# Fitting a minibinder to a Pseudonocardia DUF6924 protein

This site poses a mixed chemical problem: aromatic and small nonpolar side chains lie among acidic, basic and hydrogen-bonding groups. A binder has to cover the oily surface while accommodating its polar neighbours. The target is a DUF6924 domain-containing protein from Pseudonocardia, and the 75-residue minibinder meets it with helices 3 and 4.

Target sequence: MEFPATRRCPLVRTASDTGEGPWNELLGIITPAVFDVVTEDLFGDWPVDRVVAFALEDGVAERHPLLFVVDERTLTDHGFPVVAADLRDEPGRTLRIAAIQLWSVGTDVPHGAVEFAAYADQAQLQPDRVFRGFG

Starting binder: MSEAERQLLKILEKYPSEKGEKIIELLLGAVAAKNKYERIGYYDLIFQELLKNYSEDDFHKIADLVVKIVKEYQN

Structure prediction before any mutation:
């Protein structure tokens, strides 16, 4: 199995038990211009760490600095906290980002405006460890 | 004028002048920002404007140039 090729940073869904309603709501919040939704149902019920490790092993970092993962927690928790995985600076490091902020991370990090670590460090300071802004 | 600034103006000429003027205004704000959080705010405004009004290819080219220009003024 190969990680699907995408033009933009890939966003994959691992949540298999949540209905399509929350998924469709999430898609309405996020801006598709900064990532490609992987439509192949290849990663159902994979732990986030396994998806990230597979992407790194399969060379996704050669084309993309970030990978996004939508898991069960994303679709059930307030704010739709999407996993962002750093593939470039600290490969394998992850953070949770509220969906309304995903657009900002998806533009600022690939273009070098803000480092992934700045977002991840800020998330670590939050009670629920979800990045919701710098301030 | 730096090479990044020259390349930016060349791309902006492809669009109605009011669009490029907005990008330049926001870029000047980013350059003049008092701290990193204010600067991030200007980056986000620039990228929102680019996503709204520019082709995807030009968005990425302008985004790279904007970041390069801001960093040149920090040094």
């Amino acid at each position: 199995m190969e990680f699907p090729a995408t033009r933009r940073c890939p966003l994959v869904r691992t949540a298999s038990d949540t209905g399509e309603g929350p998924w469709n709501e999430l898609l309405g919040i996020i801006t598709p211009a900064v990532f490609d939704v992987v439509t192949e149902d290849l990663f159902g019920d994979w732990p986030v760490d396994r998806v990230v490790a597979f992407a790194l092993e399969d060379g996704v970092a050669e084309r993309h600095p970030l990978l996004f993962v939508v898991d069960e927690r994303t679709l059930t928790d307030h704010g739709f906290p999407v996993v962002a995985a750093d593939l470039r600076d600290e490969p394998g490091r992850t953070l949770r980002i509220a969906a309304i902020q995903l657009w900002s991370v998806g533009t600022d990090v690939p273009h070098g405006a803000v480092e992934f670590a700045a977002y991840a460090d800020q998330a670590q300071l939050q009670p629920d460890r979800v990045f919701r802004g710098f301030g | 004028m730096s090479e990044a600034e020259r390349q930016l103006l060349k791309i902006l000429e492809k669009y109605p002048s009011e669009k490029g003027e907005k990008i330049i205004e926001l870029l000047l704000g980013a350059v003049a920002a008092k701290n990193k959080y204010e600067r991030i705010g200007y980056y986000d405004l620039i990228f929102q404007e680019l996503l709204k009004n520019y082709s995807e290819d030009d968005f990425h080219k302008i985004a790279d140039l904007v970041v390069k220009i801001v960093k040149e003024y920090q040094n």

Nothing here is measured in a laboratory; structures and binding effects alike are computed. Every change is to the binder, and each variant is compared with its parent, the best design up to that point.

## Tyr43→Thr/Asp44→His

In binder helix 3, Tyr43 rests against target Ala113, while Asp44 touches target Trp103, hydrogen-bonds to Ser104 and lies near Asp108. Should Tyr43→Thr/Asp44→His go forward?

Yes; it is predicted to boost binding, and the variant becomes the parent. His44 contacts target Trp103 and Phe134 and hydrogen-bonds to Asp108, while Thr43 only grazes target Ala113. Replacing repulsion between acids with a hydrogen bond probably helps, though this variant alone cannot apportion credit.

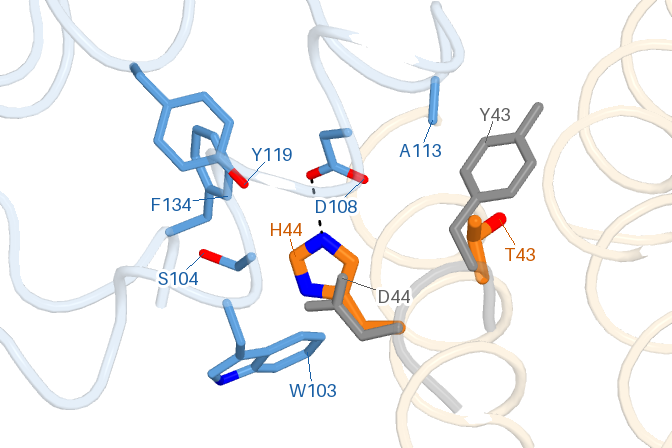
Tyr43→Thr/Asp44→His, with old side chains gray, new ones orange and target residues, including Trp103, Asp108 and Ala113, blue. These views use one predicted model apiece and draw its polar contacts as dashes; some don't hold up in repeat predictions, and the text doesn't count them.

## Lys10→Ala

Binder Lys10, in helix 1, has no lasting contact with the target. Does Lys10→Ala strengthen or weaken the complex?

It does neither appreciably in the prediction, so the parent stays. Alanine also finds no steady partner, which probably explains the indifference.

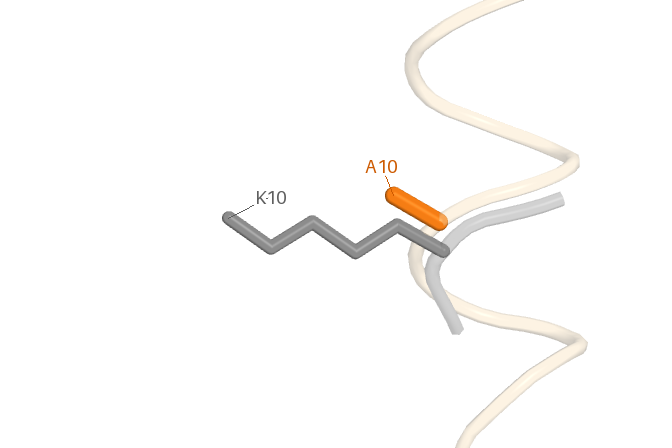
Lys10→Ala, with no target residue near enough to draw.

## Lys68→Glu

Binder Lys68 lies in helix 4 without steadily touching the target. Does Lys68→Glu leave binding better or worse?

Neither; predicted binding is about equal, and the parent is kept. Glutamate makes no persistent contact either, so the charge reversal seems to fall outside the interface.

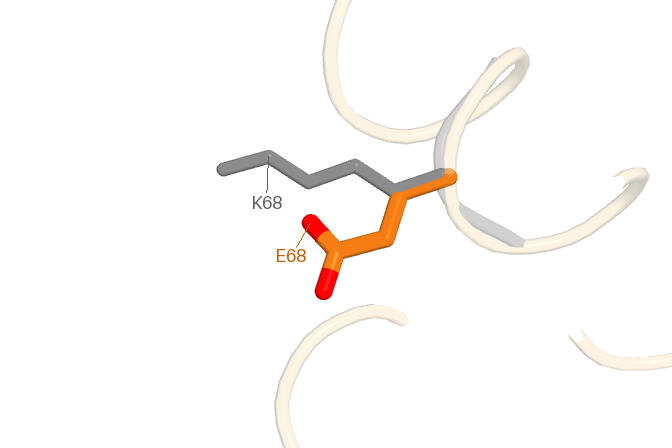
Lys68→Glu, with no target residue within drawing range.

## Val67→Lys

In helix 4, binder Val67 nestles against target His111 and Ala113. Would Val67→Lys be preferred over the parent?

No, the parent is predicted to bind far better. The variant has no reliable bound arrangement, so its contacts are unknown. A long, charged side chain plausibly fits poorly where compact valine sits.

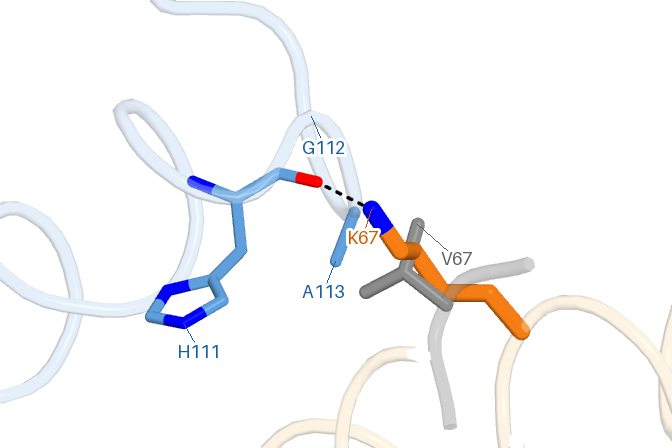
Val67→Lys beside target His111, Gly112 and Ala113.

## Ala63→His/Asp64→Asn

Binder Ala63 touches target His111, and its helix 4 neighbour Asp64 hydrogen-bonds to the same residue. Is Ala63→His/Asp64→Asn likely to improve, impair or maintain binding?

It is expected to impair binding severely, and no convincing complex emerges. Histidine may crowd a space suited to alanine, but the two effects cannot be separated.

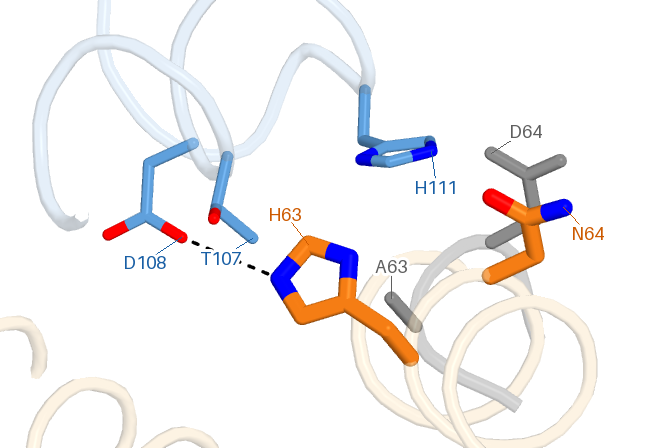
Ala63→His/Asp64→Asn near target Thr107, Asp108 and His111.

## His44→Phe/Glu56→Arg

Binder His44 touches target Trp103 and Phe134 and hydrogen-bonds to Asp108. Binder Glu56, in helix 4, forms salt bridges with target Arg7 and Arg8 and touches Ala33. Should His44→Phe/Glu56→Arg advance?

No; it is predicted to undermine binding badly, leaving the binder's placement uncertain. Phenylalanine cannot hydrogen-bond to target Asp108, and arginine brings positive charge toward the target's arginines. Either could be responsible.

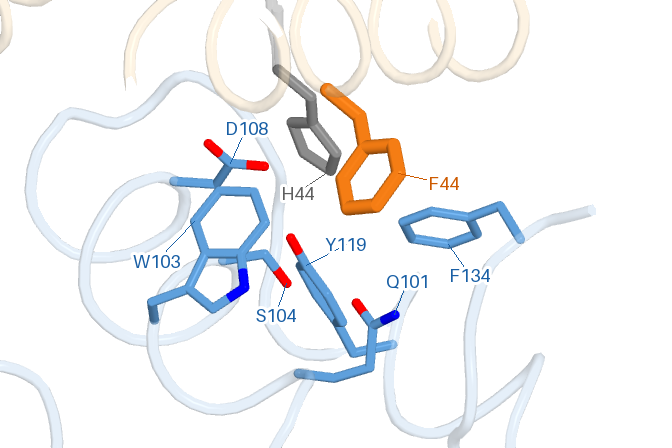
His44→Phe among target Trp103, Asp108 and Phe134.

## His44→Asn

Does His44→Asn, which replaces the binder's ring beside target Trp103, Asp108 and Phe134, strengthen or weaken the complex?

It weakens the modelled complex. Asn44 still touches target Trp103 but loses Phe134 and the hydrogen bond to Asp108. A neutral polar group seems insufficient without histidine's reach and flat surface.

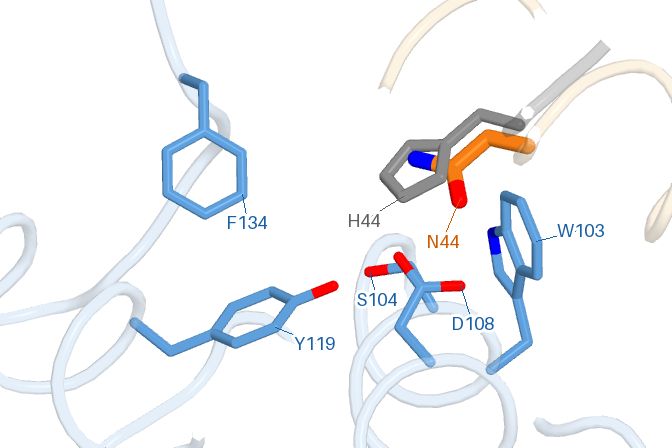
His44→Asn with target Trp103, Asp108 and Phe134.

## Ile40→Gln/Glu56→Asp

Binder Ile40, in helix 3, lies against target Val114 and Phe134, while binder Glu56 pairs with target Arg7 and Arg8. Is binding better or worse with Ile40→Gln/Glu56→Asp?

It is predicted to be far worse, with no dependable docking. Glutamine puts a polar group on an oily patch, and aspartate shortens the acid's reach; either may contribute.

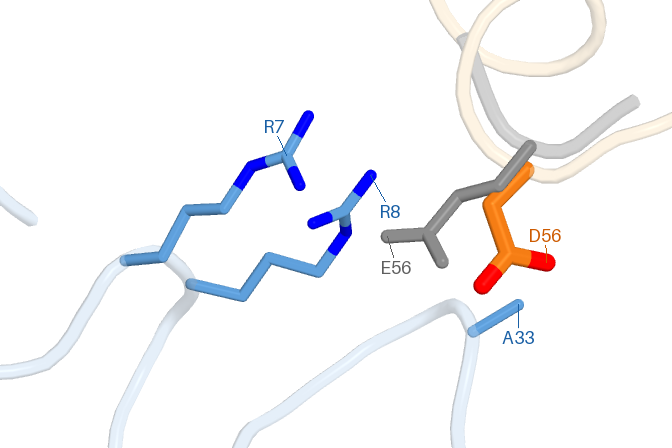
Glu56→Asp near target Arg7, Arg8 and Ala33.

## Val67→Gln

Would Val67→Gln, at the binder's contact with target His111 and Ala113, be preferred over the parent?

No, the parent's computed binding is much stronger, and the variant cannot be placed with confidence. Since neutral glutamine fails as lysine does, length or polarity seems a better explanation than charge alone.

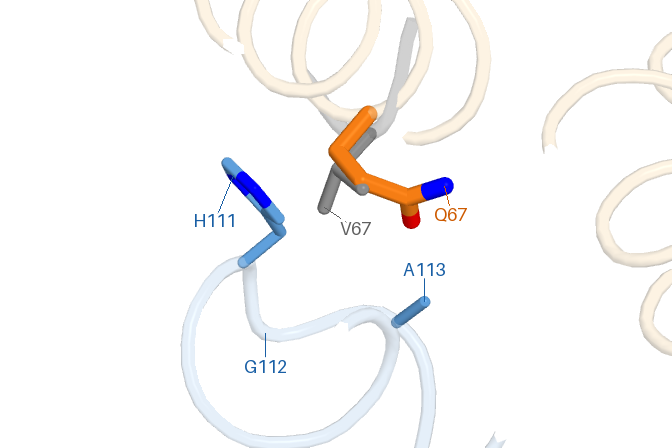
Val67→Gln alongside target His111, Gly112 and Ala113.

## Phe59→Thr

Binder Phe59 reaches from helix 4 to target Val34 and Thr107. Does Phe59→Thr improve, impair or maintain binding?

It greatly impairs predicted binding. Thr59 holds no steady target contact, and binder Glu56 and His60 lose touch with target Ala33. The small side chain probably leaves a gap where the ring sits.

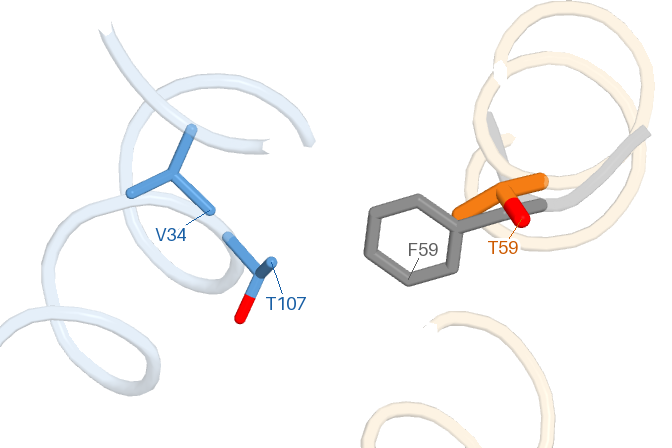
Phe59→Thr opposite target Val34 and Thr107.

## Glu56→Val

Binder Glu56 makes salt bridges with target Arg7 and Arg8 and touches Ala33. Should Glu56→Val join the next round?

Yes; it boosts predicted binding, and this variant becomes the parent. Val56 keeps the contact with target Ala33. Target Arg8 now forms a salt bridge with binder Asp57 and a hydrogen bond with binder His60, although binder Asp64 loses its bond to target His111. Valine may suit the nonpolar alanine while its neighbours take over the arginine.

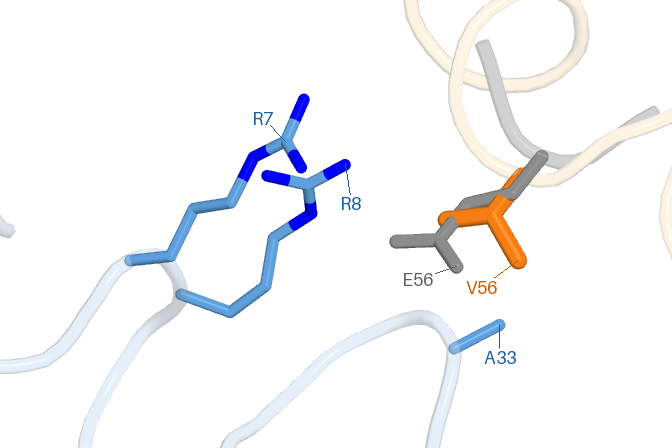
Glu56→Val beside target Arg7, Arg8 and Ala33.

## Leu51→Ser

Binder Leu51, in helix 3, leans on target Trp103. Does Leu51→Ser strengthen or weaken the complex?

It weakens the predicted complex drastically, and no trustworthy arrangement remains. Serine is probably too short and polar to cover the tryptophan.

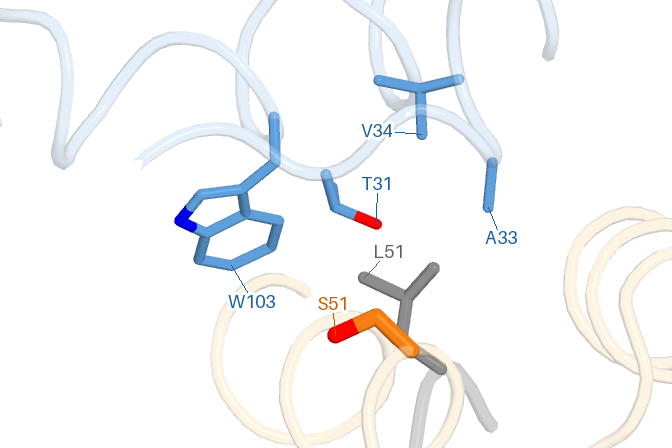
Leu51→Ser near target Thr31, Val34 and Trp103.

## Phe47→Tyr/Phe59→Asn

Binder Phe47, in helix 3, covers target Thr107 and Ala113, and binder Phe59 meets target Val34 and Thr107. Does Phe47→Tyr/Phe59→Asn leave binding better or worse?

Computed binding is far worse, and the bound geometry is unresolved. Both changes add polar groups that may be costly to bury, but tyrosine's own effect is unknown.

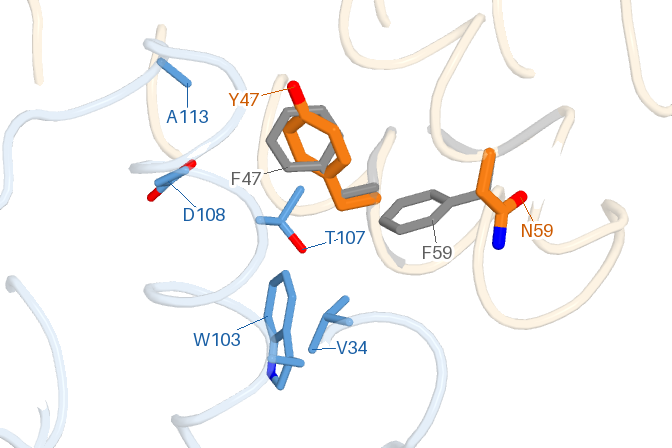
Phe47→Tyr/Phe59→Asn laid onto the earlier design's pose, with target Val34, Thr107 and Ala113.

## Leu51→Tyr/Phe59→Leu

Binder Leu51 touches target Trp103, and binder Phe59 touches target Val34 and Thr107. Would Leu51→Tyr/Phe59→Leu be preferred for engaging the target?

No, the parent is expected to bind far better, and the variant finds no credible fit. Tyrosine may crowd one position while leucine underfills the other.

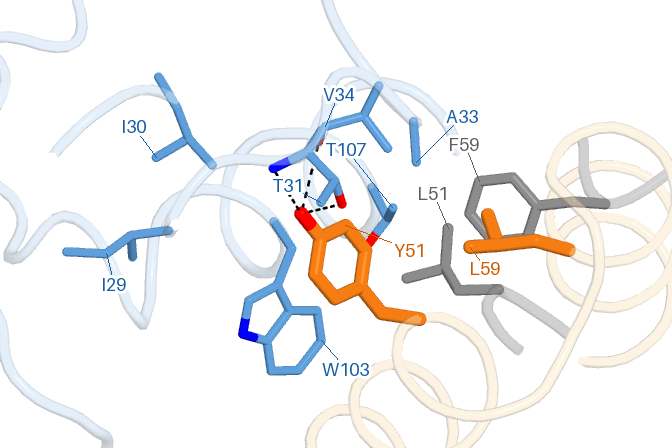
Leu51→Tyr/Phe59→Leu among target Val34, Trp103 and Thr107.

## His44→Glu

Binder His44 touches target Trp103 and hydrogen-bonds to Asp108. Is His44→Glu likely to improve, impair or maintain binding?

It is predicted to impair binding sharply. Glu44 gains hydrogen bonds to target Ser104 and Tyr119 but puts negative charge beside Asp108. That repulsion apparently outweighs the new bonds.

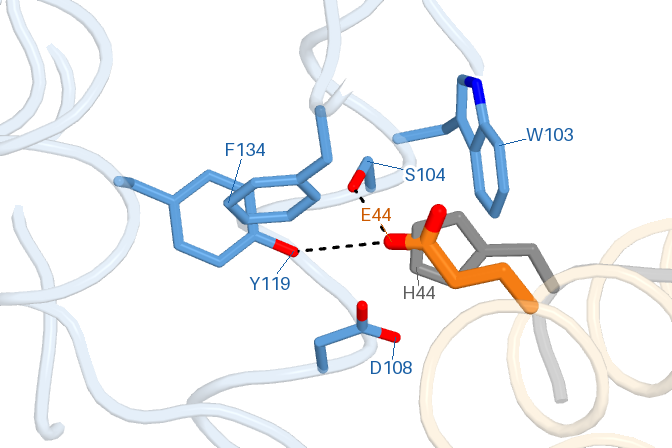
His44→Glu with target Ser104, Asp108 and Tyr119.

## His60→Tyr/Asp64→Asn

Binder His60, in helix 4, touches target Val34 and hydrogen-bonds to Arg8, His111 and the Ala33 backbone. Binder Asp64 only brushes target His111. Should His60→Tyr/Asp64→Asn be carried forward?

No; it severely undermines modelled binding, and no reliable complex appears. Disruption of the histidine's network is a plausible cause, though this pair does not isolate it.

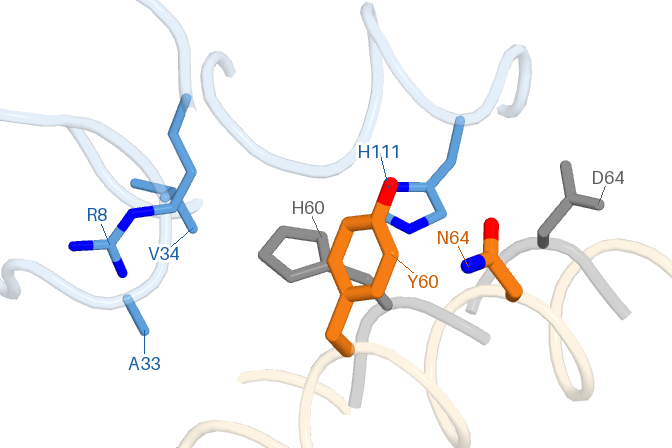
His60→Tyr/Asp64→Asn near target Arg8, Ala33, Val34 and His111.

## Ile40→Gln

In the current parent, Ile40 rests against target Val114. Does Ile40→Gln alone strengthen or weaken the complex?

It greatly weakens the computed complex, leaving its geometry uncertain. The patch seems to need a nonpolar partner. This change could also account for the earlier loss alongside Glu56→Asp, whose own effect stays unknown.

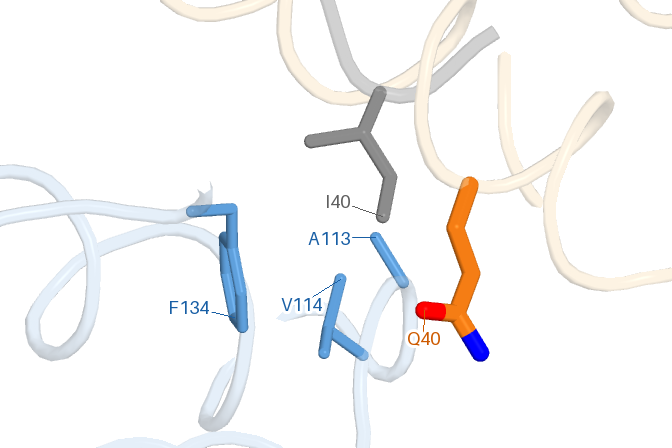
Ile40→Gln beside target Ala113, Val114 and Phe134.

## His60→Tyr

Binder His60 links target Arg8, Ala33, Val34 and His111. Is binding better or worse with His60→Tyr alone?

It is predicted to be much worse, with no settled placement even though binder Asp64 is retained. The larger tyrosine probably cannot reproduce the hydrogen bonds of histidine's ring nitrogens.

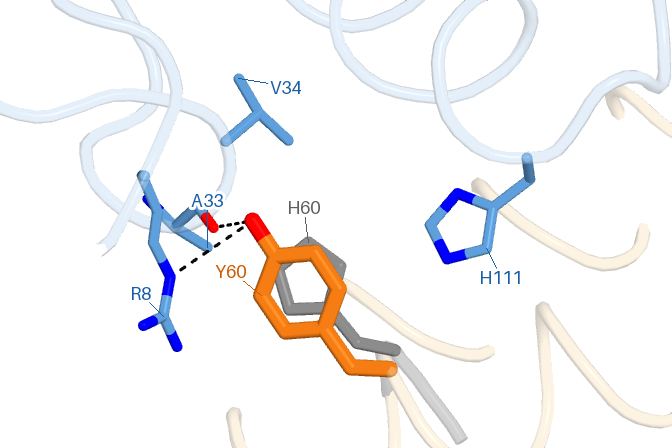
His60→Tyr among target Arg8, Ala33, Val34 and His111.

## Thr43→Tyr

Binder Thr43 scarcely reaches target Ala113. Would Thr43→Tyr, which restores the starting residue, be preferred over the parent?

Yes, it is predicted to bind better, and it is kept. Tyr43 lies against target Ala113, and binder Val67 gains contact with target Gly112, so the ring probably covers this loop more fully. This suggests that the first variant's gain comes from His44.

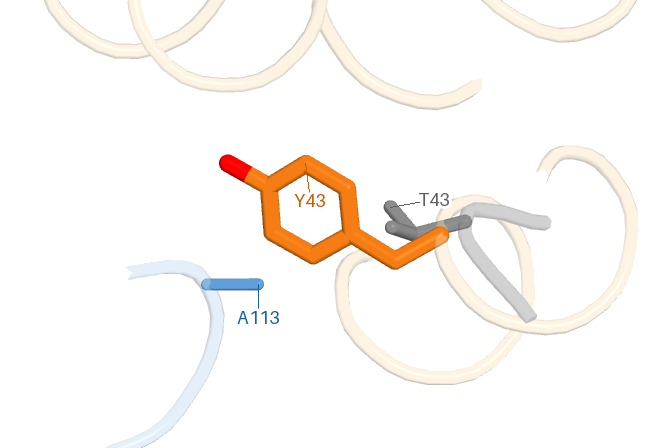
Thr43→Tyr next to target Ala113.

## Asp44→His/Glu56→Val

The best design differs from the start only by Asp44→His/Glu56→Val. It is predicted to bind far better than the start, with a confidently modelled interface.

Final binder: MSEAERQLLKILEKYPSEKGEKIIELLLGAVAAKNKYERIGYYHLIFQELLKNYSVDDFHKIADLVVKIVKEYQN

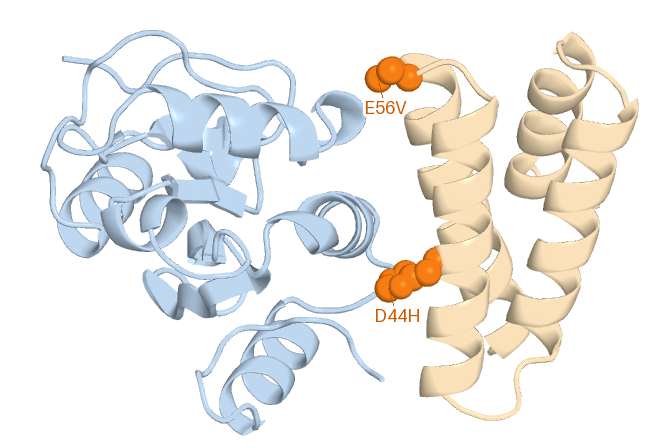
The whole final complex, with the target pale blue, the binder pale orange and the side chains from Asp44→His/Glu56→Val as orange spheres.

## What does this target want from a binder?

The predictions favor closely fitted nonpolar contacts: binder Ile40 against target Val114 and Phe134, Leu51 against target Trp103, Phe59 against target Val34 and Thr107, and Tyr43 and Val67 against the target loop around Ala113. Binder Phe47 joins this surface, though it is never changed alone.

At the polar spots they favor histidine, with binder His44 bonding to target Asp108 and binder His60 linking target Arg8, Ala33 and His111. Valine is preferred to glutamate at binder position 56, where neighbouring Asp57 can pair with target Arg7 and Arg8.

They disfavor an acid facing target Asp108, polar replacements at binder positions 40, 51, 59 and 67, and tyrosine at 60. The changes tried outside the interface, at binder positions 10 and 68, make little predicted difference.